Scientist: The target is a RusA family crossover junction endodeoxyribonuclease from Oxalobacteraceae: MITLTLPIPPTINHYYGQRPRGGQYIKPAGIAFRVAVAEIVAAAQVEPLLGRVSLFAAIHPADRRRQDIDNRAKSLQDALTAAGVWLDDEQIDELHLVRREVVRRGLVRIVITEMKEAA

The starting binder is a nanobody, numbered sequentially along its chain: QVQLVESGGGLVQAGGSLRLSCAASGFTFGIGAMAWYRQAPGKEREWVAAITSRTGATRYADSVKGRFTISRDNAKNTVYLQMNSLKPEDTAVYYCNVVTDLPSGYTRDYWGQGTQVTVSA

In silico complex, binder last:
Amino acid sequence: MITLTLPIPPTINHYYGQRPRGGQYIKPAGIAFRVAVAEIVAAAQVEPLLGRVSLFAAIHPADRRRQDIDNRAKSLQDALTAAGVWLDDEQIDELHLVRREVVRRGLVRIVITEMKEAA
Amino acid sequence: QVQLVESGGGLVQAGGSLRLSCAASGFTFGIGAMAWYRQAPGKEREWVAAITSRTGATRYADSVKGRFTISRDNAKNTVYLQMNSLKPEDTAVYYCNVVTDLPSGYTRDYWGQGTQVTVSA
Repeated sequence: MITLTLPIPPTINHYYGQRPRGGQYIKPAGIAFRVAVAEIVAAAQVEPLLGRVSLFAAIHPADRRRQDIDNRAKSLQDALTAAGVWLDDEQIDELHLVRREVVRRGLVRIVITEMKEAA
Repeated sequence: QVQLVESGGGLVQAGGSLRLSCAASGFTFGIGAMAWYRQAPGKEREWVAAITSRTGATRYADSVKGRFTISRDNAKNTVYLQMNSLKPEDTAVYYCNVVTDLPSGYTRDYWGQGTQVTVSA
């Protein structure tokens, strides 16, 4: 079981941009989030999970404005993949998203569980 | 009966190469991922490289990037670790790890007995 507190993920539209010729690029907010997640994962000495995983994410918004709960999920998953928490986000079989109370500047608390059979 | 057969370890001079193999047999469920770990004397076991069977995605520990290559023969359920530019710091027992998906949606992992790699200066 891995438990991390991360900065609030940007919405997917603030994470990725679209080139005029086609193709994606990562916006400054996305780059900043990827770097922050990578540093937190490295400090926690997390080795890649190889099996099926459950991702629980408690999203604490920065303010009371209305926001779709799922607009940050892809950014979160992509940053965790880039940080090497798993090999491929297809390993995620369960995704649990919950909205929690507002926190100054926002954050997300995640719990990642490998779906292993008990010994 | 599940079996993991590791081979290819040995003694090699610094700068040399070795190829480790781990053949997996006896699995009744699909293999989801295969990996190599290593443990040096007095140290904790550490992850080295992994490959997913579903997409072929690979990942490497920073200490081995550019020197080691993991690959898989899907027909044989065999994972390989090509180790180039070996250093004395790579000296360890190397363990094969196989992770299967169960019909329950859960996973189970299996470990080989390990193969010794010794890199002399």

How does it sit?

Colleague: CDR2 lies against target Leu87, Asp88 and Glu90, while CDR3 pairs with the backbone of target Met115 and Glu117. Binder Ala33 and Val99 cover target Leu50, and framework Trp47 meets target Glu47 and Pro48. All structures and outcomes here are predictions, with no binding measurements behind them.

Scientist: What does the first round, Arg108→His in CDR3, do?

Colleague: The arginine forms a salt bridge with target Glu117. The edit is favored by the calculation, so this becomes the parent for further edits. Histidine hydrogen-bonds to that glutamate, and binder Thr55 settles against target Asp88, though neither clearly explains the gain.

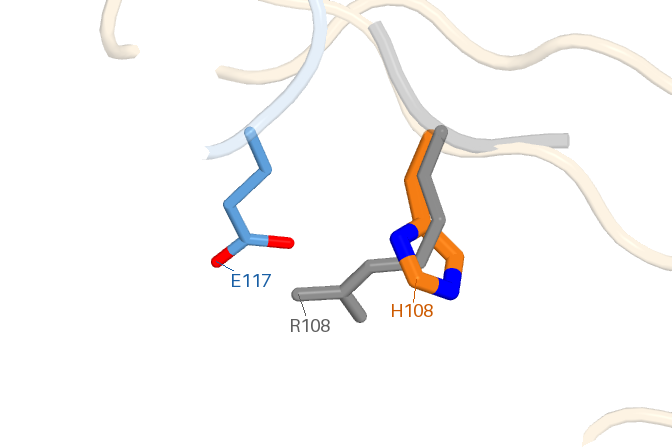
Arg108→His beside target Glu117, with the old side chain gray, the new orange and the target blue. Here and below, any dashes link polar atoms that lie close in one sampled model; only those that persist from model to model count as bonds in the text.

Scientist: And next door, Thr107→Tyr?

Colleague: Threonine rests on target Gly51 and Arg52 and bonds to the backbone of Met115 and Glu117. The calculation disfavors the edit. Tyrosine keeps the backbone pairing and hydrogen-bonds to target Glu114, but gives up Arg52 and one bond to Met115. That trade leaves the cause unclear.

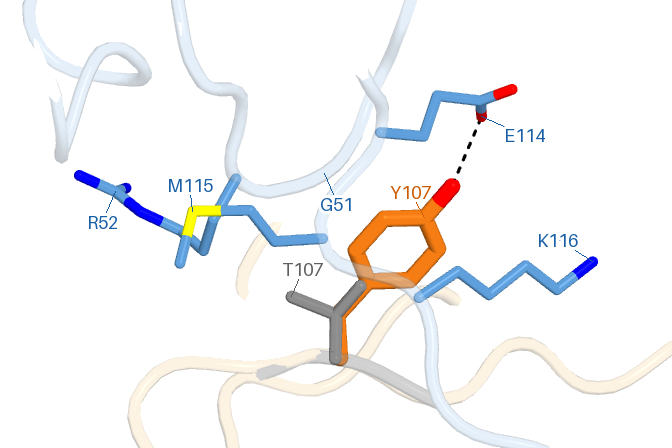
Thr107→Tyr among target Gly51, Arg52, Glu114 and Met115.

Scientist: What about Thr107→Gln?

Colleague: Starting from the same threonine contacts, this is predicted to be damaging. Glutamine bonds to the backbone of target Arg52, but the pairing with Glu117 disappears, which may loosen CDR3.

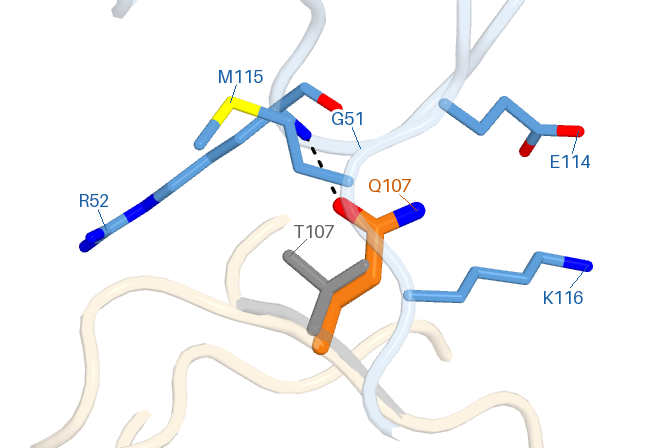
Thr107→Gln near target Arg52, Met115 and Lys116.

Scientist: How does Thr52→Asn/Tyr106→Lys fare?

Colleague: In CDR2, Thr52 touches target Leu87; in CDR3, Tyr106 lies along target Met115, Lys116 and Glu117. The pair is predicted to be advantageous and joins the parent. Both keep those contacts, and asparagine adds packing and a hydrogen bond with target Glu90. That bond may help, but this round cannot separate the edits.

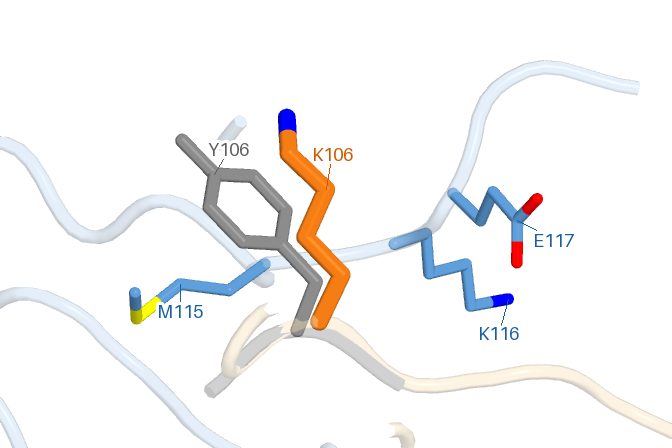
Tyr106→Lys alongside target Met115, Lys116 and Glu117.

Scientist: Then Lys106→Gly?

Colleague: Lysine spans those same three target residues. Removing it is disfavored by the calculation. Glycine only grazes target Arg52 and Met115, and binder Asp109 loses its salt bridge to target Lys116. Lost packing and a floppier loop probably outweigh a new bond from binder Ser104 to target Glu117.

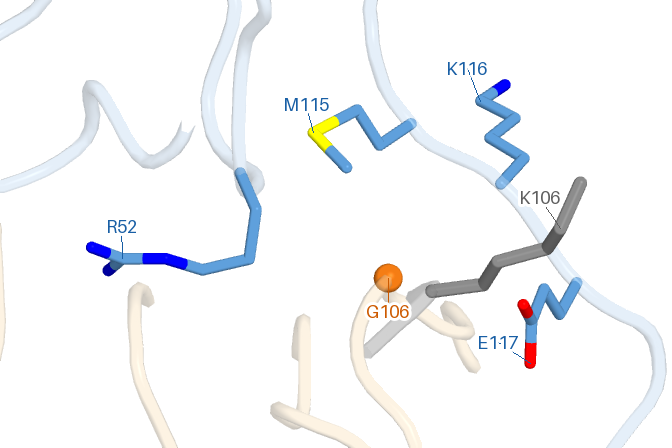
Lys106→Gly near target Met115, Lys116 and Glu117.

Scientist: What happens with Arg54→Tyr in CDR2?

Colleague: The arginine leans on target Glu90, close to the like charge of target Arg52. The edit is predicted to be tolerated, without gain, so the parent stays. Tyrosine still touches Glu90. Binder Asp101 gains a salt bridge to target Arg52 while binder Thr107 loses a bond to target Met115, changes that may cancel.

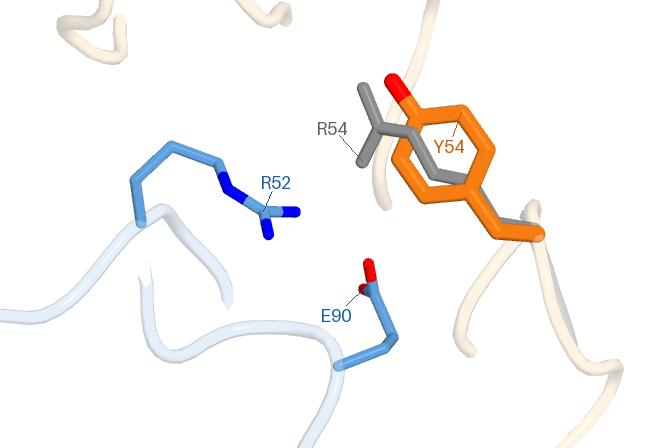
Arg54→Tyr with target Arg52 and Glu90.

Scientist: And Thr55→Leu?

Colleague: This threonine contacts target Asp88 and Glu90, hydrogen-bonding to the aspartate. The edit is predicted to be damaging. Leucine touches both but cannot make that bond, probably leaving a carboxylate against a greasy surface.

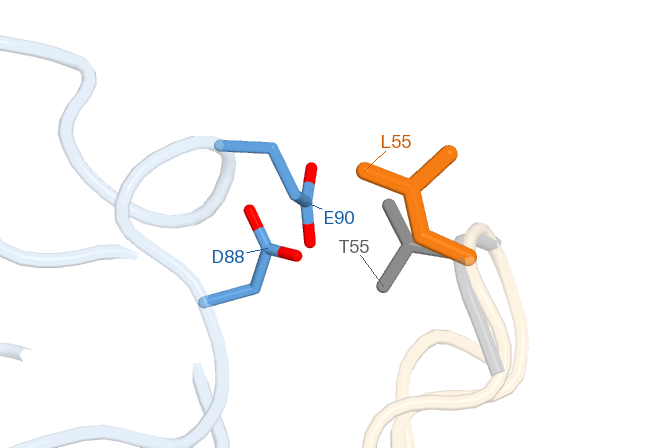
Thr55→Leu beside target Asp88 and Glu90.

Scientist: What of Ala57→Ser, further along CDR2?

Colleague: Alanine sits against target Asp88. The calculation is indifferent, and alanine stays. Serine adds a hydrogen bond to the aspartate, perhaps only repaying the cost of shedding water.

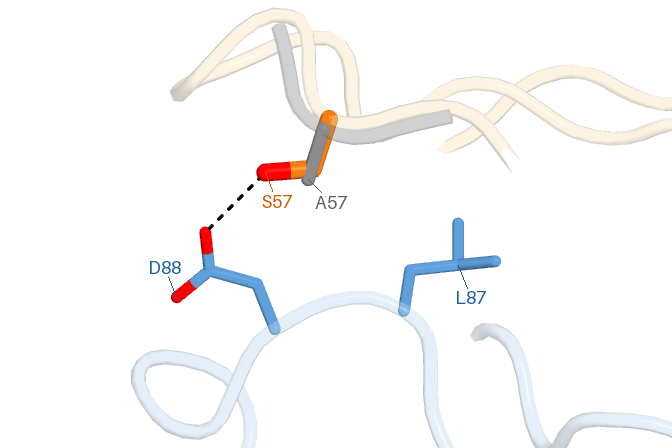
Ala57→Ser near target Leu87 and Asp88.

Scientist: How about Arg59→Glu?

Colleague: This CDR2 arginine touches target Pro48 and Gly84 and bonds to the backbone of Ala82. The edit is strongly disfavored by the calculation, and no reliable binding arrangement emerges. Backbone carbonyls plausibly suit a long, positive hydrogen-bond donor much better than an acid.

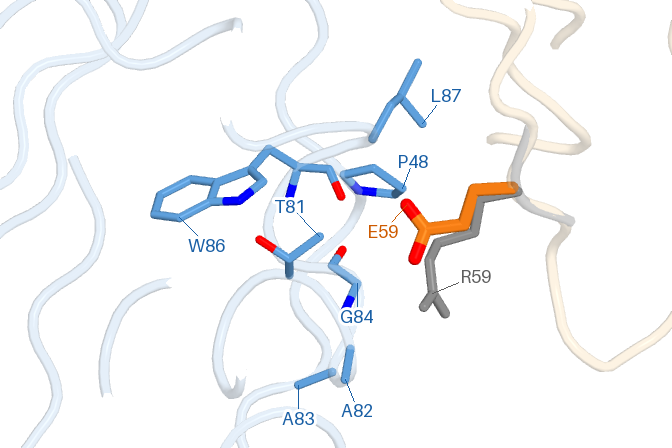
Arg59→Glu overlaid on the parent's pose, near target Pro48, Ala82 and Gly84.

Scientist: And Ile51→Arg in the same loop?

Colleague: Isoleucine scarcely reaches target Leu87. The edit is predicted to be neutral and is not kept. Arginine is equally peripheral, which probably explains it.

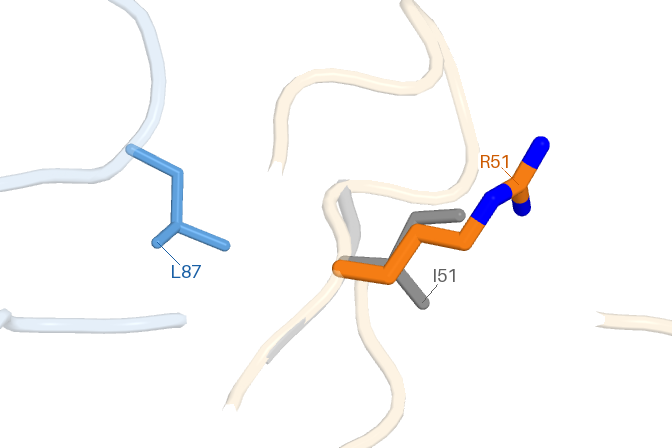
Ile51→Arg near target Leu87.

Scientist: What does His108→Arg do?

Colleague: In this parent, histidine only brushes target Glu117. The reversal is favored by the calculation and carried forward. Arginine restores the salt bridge, while neighboring bonds shift and binder Asp109 loses its bridge to target Lys116. Since the opposite edit helped earlier, the preference seems to depend on the surrounding sequence.

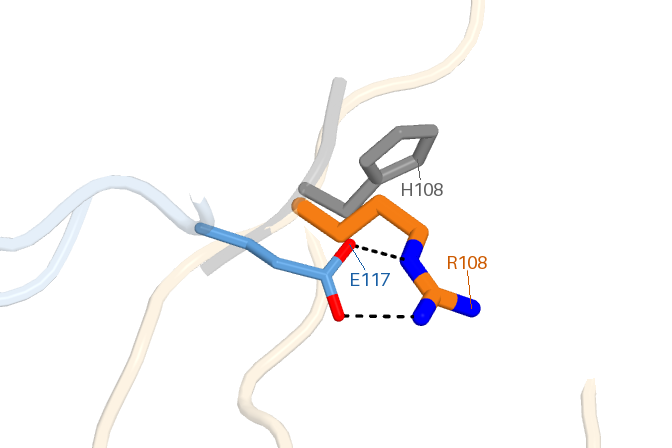
His108→Arg beside target Glu117.

Scientist: And Asn52→Val?

Colleague: Asparagine contacts target Leu87 and hydrogen-bonds to Glu90. Replacing it is predicted to be severely damaging. Valine retains only Leu87, and binder Thr55 also loses contact with target Glu90, suggesting that the amide anchors CDR2 there.

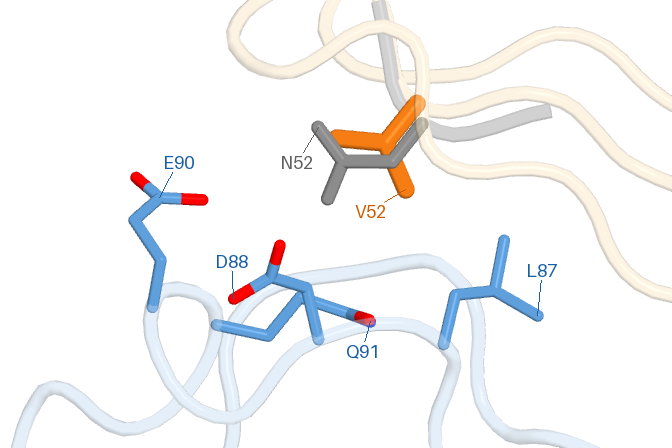
Asn52→Val among target Leu87, Asp88 and Glu90.

Scientist: How does Thr107→Tyr fare on this parent?

Colleague: Threonine now touches target Gly51 and bonds to the backbone of Arg52, besides pairing with Met115 and Glu117. Here the edit is predicted to be advantageous, and it is kept. Tyrosine preserves the pairing, spreads over target Gly51, Arg52, Glu114, Met115 and Lys116, and hydrogen-bonds to Glu114. Binder Asp109 regains its salt bridge. Unlike before, the ring reaches target Arg52 and threonine has no extra Met115 bond to surrender, which may explain the difference.

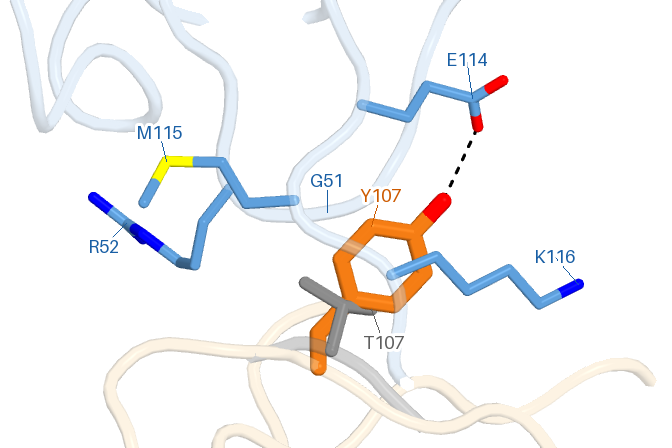
Thr107→Tyr with target Gly51, Arg52, Glu114 and Lys116.

Scientist: What about Ala35→Gln in CDR1?

Colleague: Alanine lies just within reach of target Leu50. The calculation heavily disfavors the edit. Glutamine presses on that leucine and some contacts appear elsewhere, but binder Trp47 loses its backbone bond to target Glu47, and CDR2 contacts shift. The added bulk probably nudges the nanobody out of place.

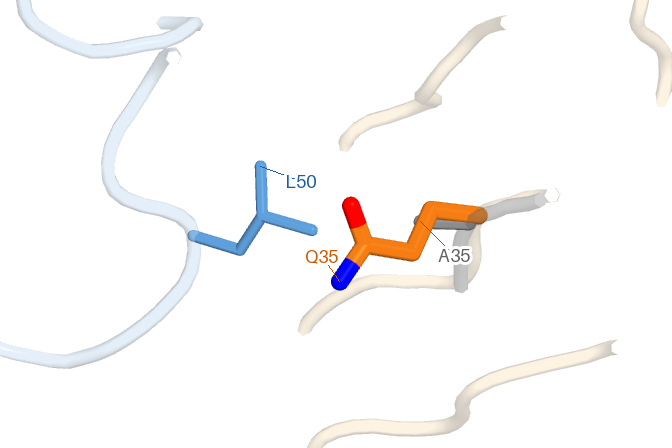
Ala35→Gln beside target Leu50.

Scientist: And Arg54→Asn?

Colleague: Arginine still rests on target Glu90, near target Arg52. The edit is predicted to be tolerated but no better, so the parent stands. Asparagine removes the like charge and hydrogen-bonds to Glu90. With tyrosine also neutral, this position appears permissive.

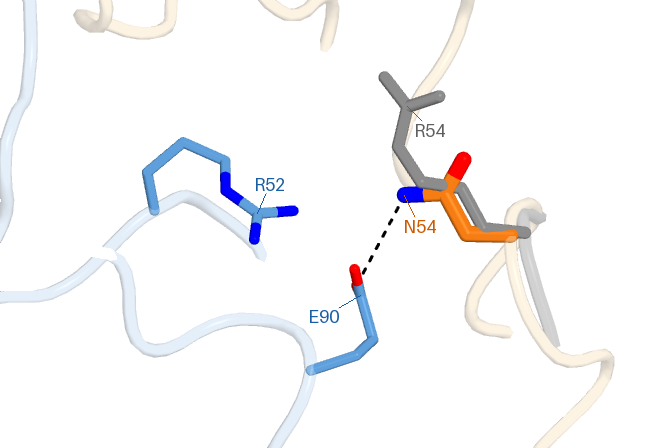
Arg54→Asn with target Arg52 and Glu90.

Scientist: What comes of Arg59→Tyr/Gly105→Ala?

Colleague: Arg59 lies on target Gly84 and Leu87, while Gly105 in CDR3 skims target Arg52, Asp93 and Met115. The pair is predicted to be highly damaging, with no dependable placement on the target. Losing arginine is a plausible cause, given the glutamate result, but alanine could contribute.

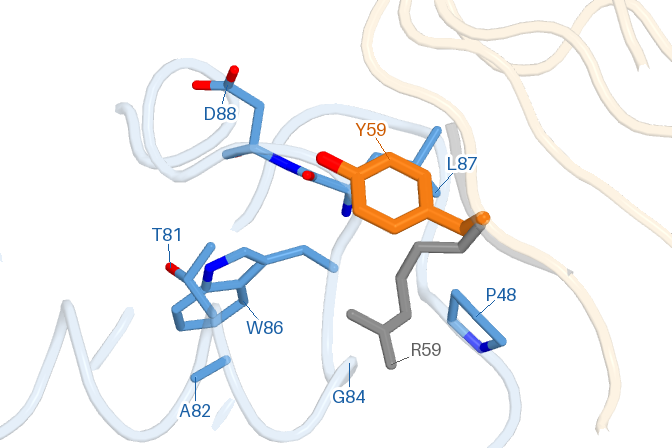
Arg59→Tyr overlaid on the parent's pose, near target Gly84 and Leu87.

Scientist: And Tyr107→Arg?

Colleague: Tyrosine covers target Gly51, Arg52 and Glu114 through Lys116. The edit is strongly disfavored by the calculation. Arginine forms a salt bridge with Glu114 but loses the other packing and the backbone pairing. One charge pair apparently cannot replace that fit.

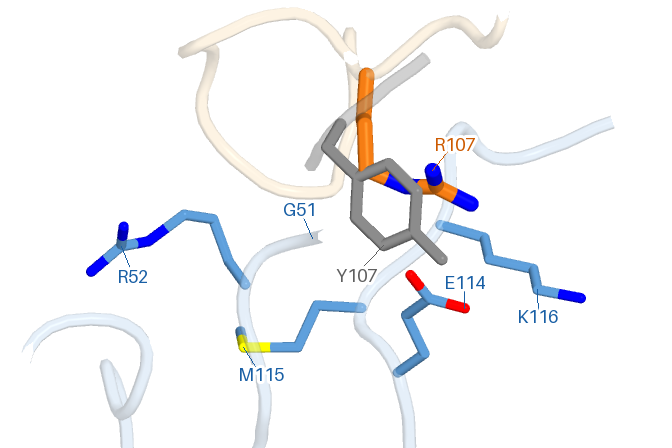
Tyr107→Arg near target Arg52, Glu114 and Met115.

Scientist: What about Tyr107→Trp?

Colleague: Tyrosine has that same footprint, including its bond to target Glu114. The swap is predicted to be tolerated, with no advantage, so tyrosine stays. Tryptophan keeps the packing and pairing and bonds instead to the backbone of target Arg52, suggesting that a broad ring matters more than the particular bond.

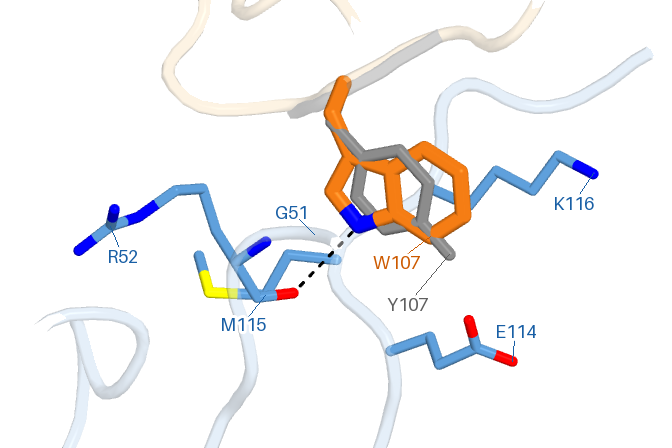
Tyr107→Trp among target Gly51, Arg52 and Glu114.

Scientist: Which design is best overall?

Colleague: The one carrying Thr52→Asn/Tyr106→Lys/Thr107→Tyr, with Arg108 restored. It is strongly favored over the start by the calculation, and its interface is confidently modelled: QVQLVESGGGLVQAGGSLRLSCAASGFTFGIGAMAWYRQAPGKEREWVAAINSRTGATRYADSVKGRFTISRDNAKNTVYLQMNSLKPEDTAVYYCNVVTDLPSGKYRDYWGQGTQVTVSA

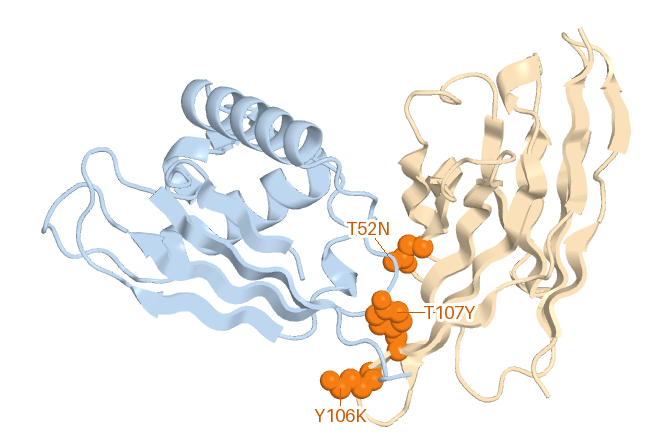
The final complex, with the target pale blue, the binder pale orange and side chains differing from the start as orange spheres.

Scientist: So what does this target want from a binder?

Colleague: The predictions favor CDR2 hydrogen-bond donors facing the acidic patch: binder Asn52 for target Glu90, and binder Thr55 for target Asp88. They also favor binder Arg59 beside target Gly84 and Leu87.

In CDR3, they favor backbone pairing with target Met115 and Glu117, supported by a long side chain such as lysine at binder position 106. In the final setting, an aromatic ring suits 107, while binder Arg108 and Asp109 meet target Glu117 and Lys116. Preferences at 107 and 108 shift with the parent. Binder positions 51, 54 and 57 accept the edits tried, but extra hydrogen bonds at 54 and 57 bring no predicted gain.

The calculation argues against aliphatic replacements at binder positions 52 and 55, an acid at 59, glycine at 106, glutamine or arginine at 107, and glutamine's bulk at 35, facing target Leu50.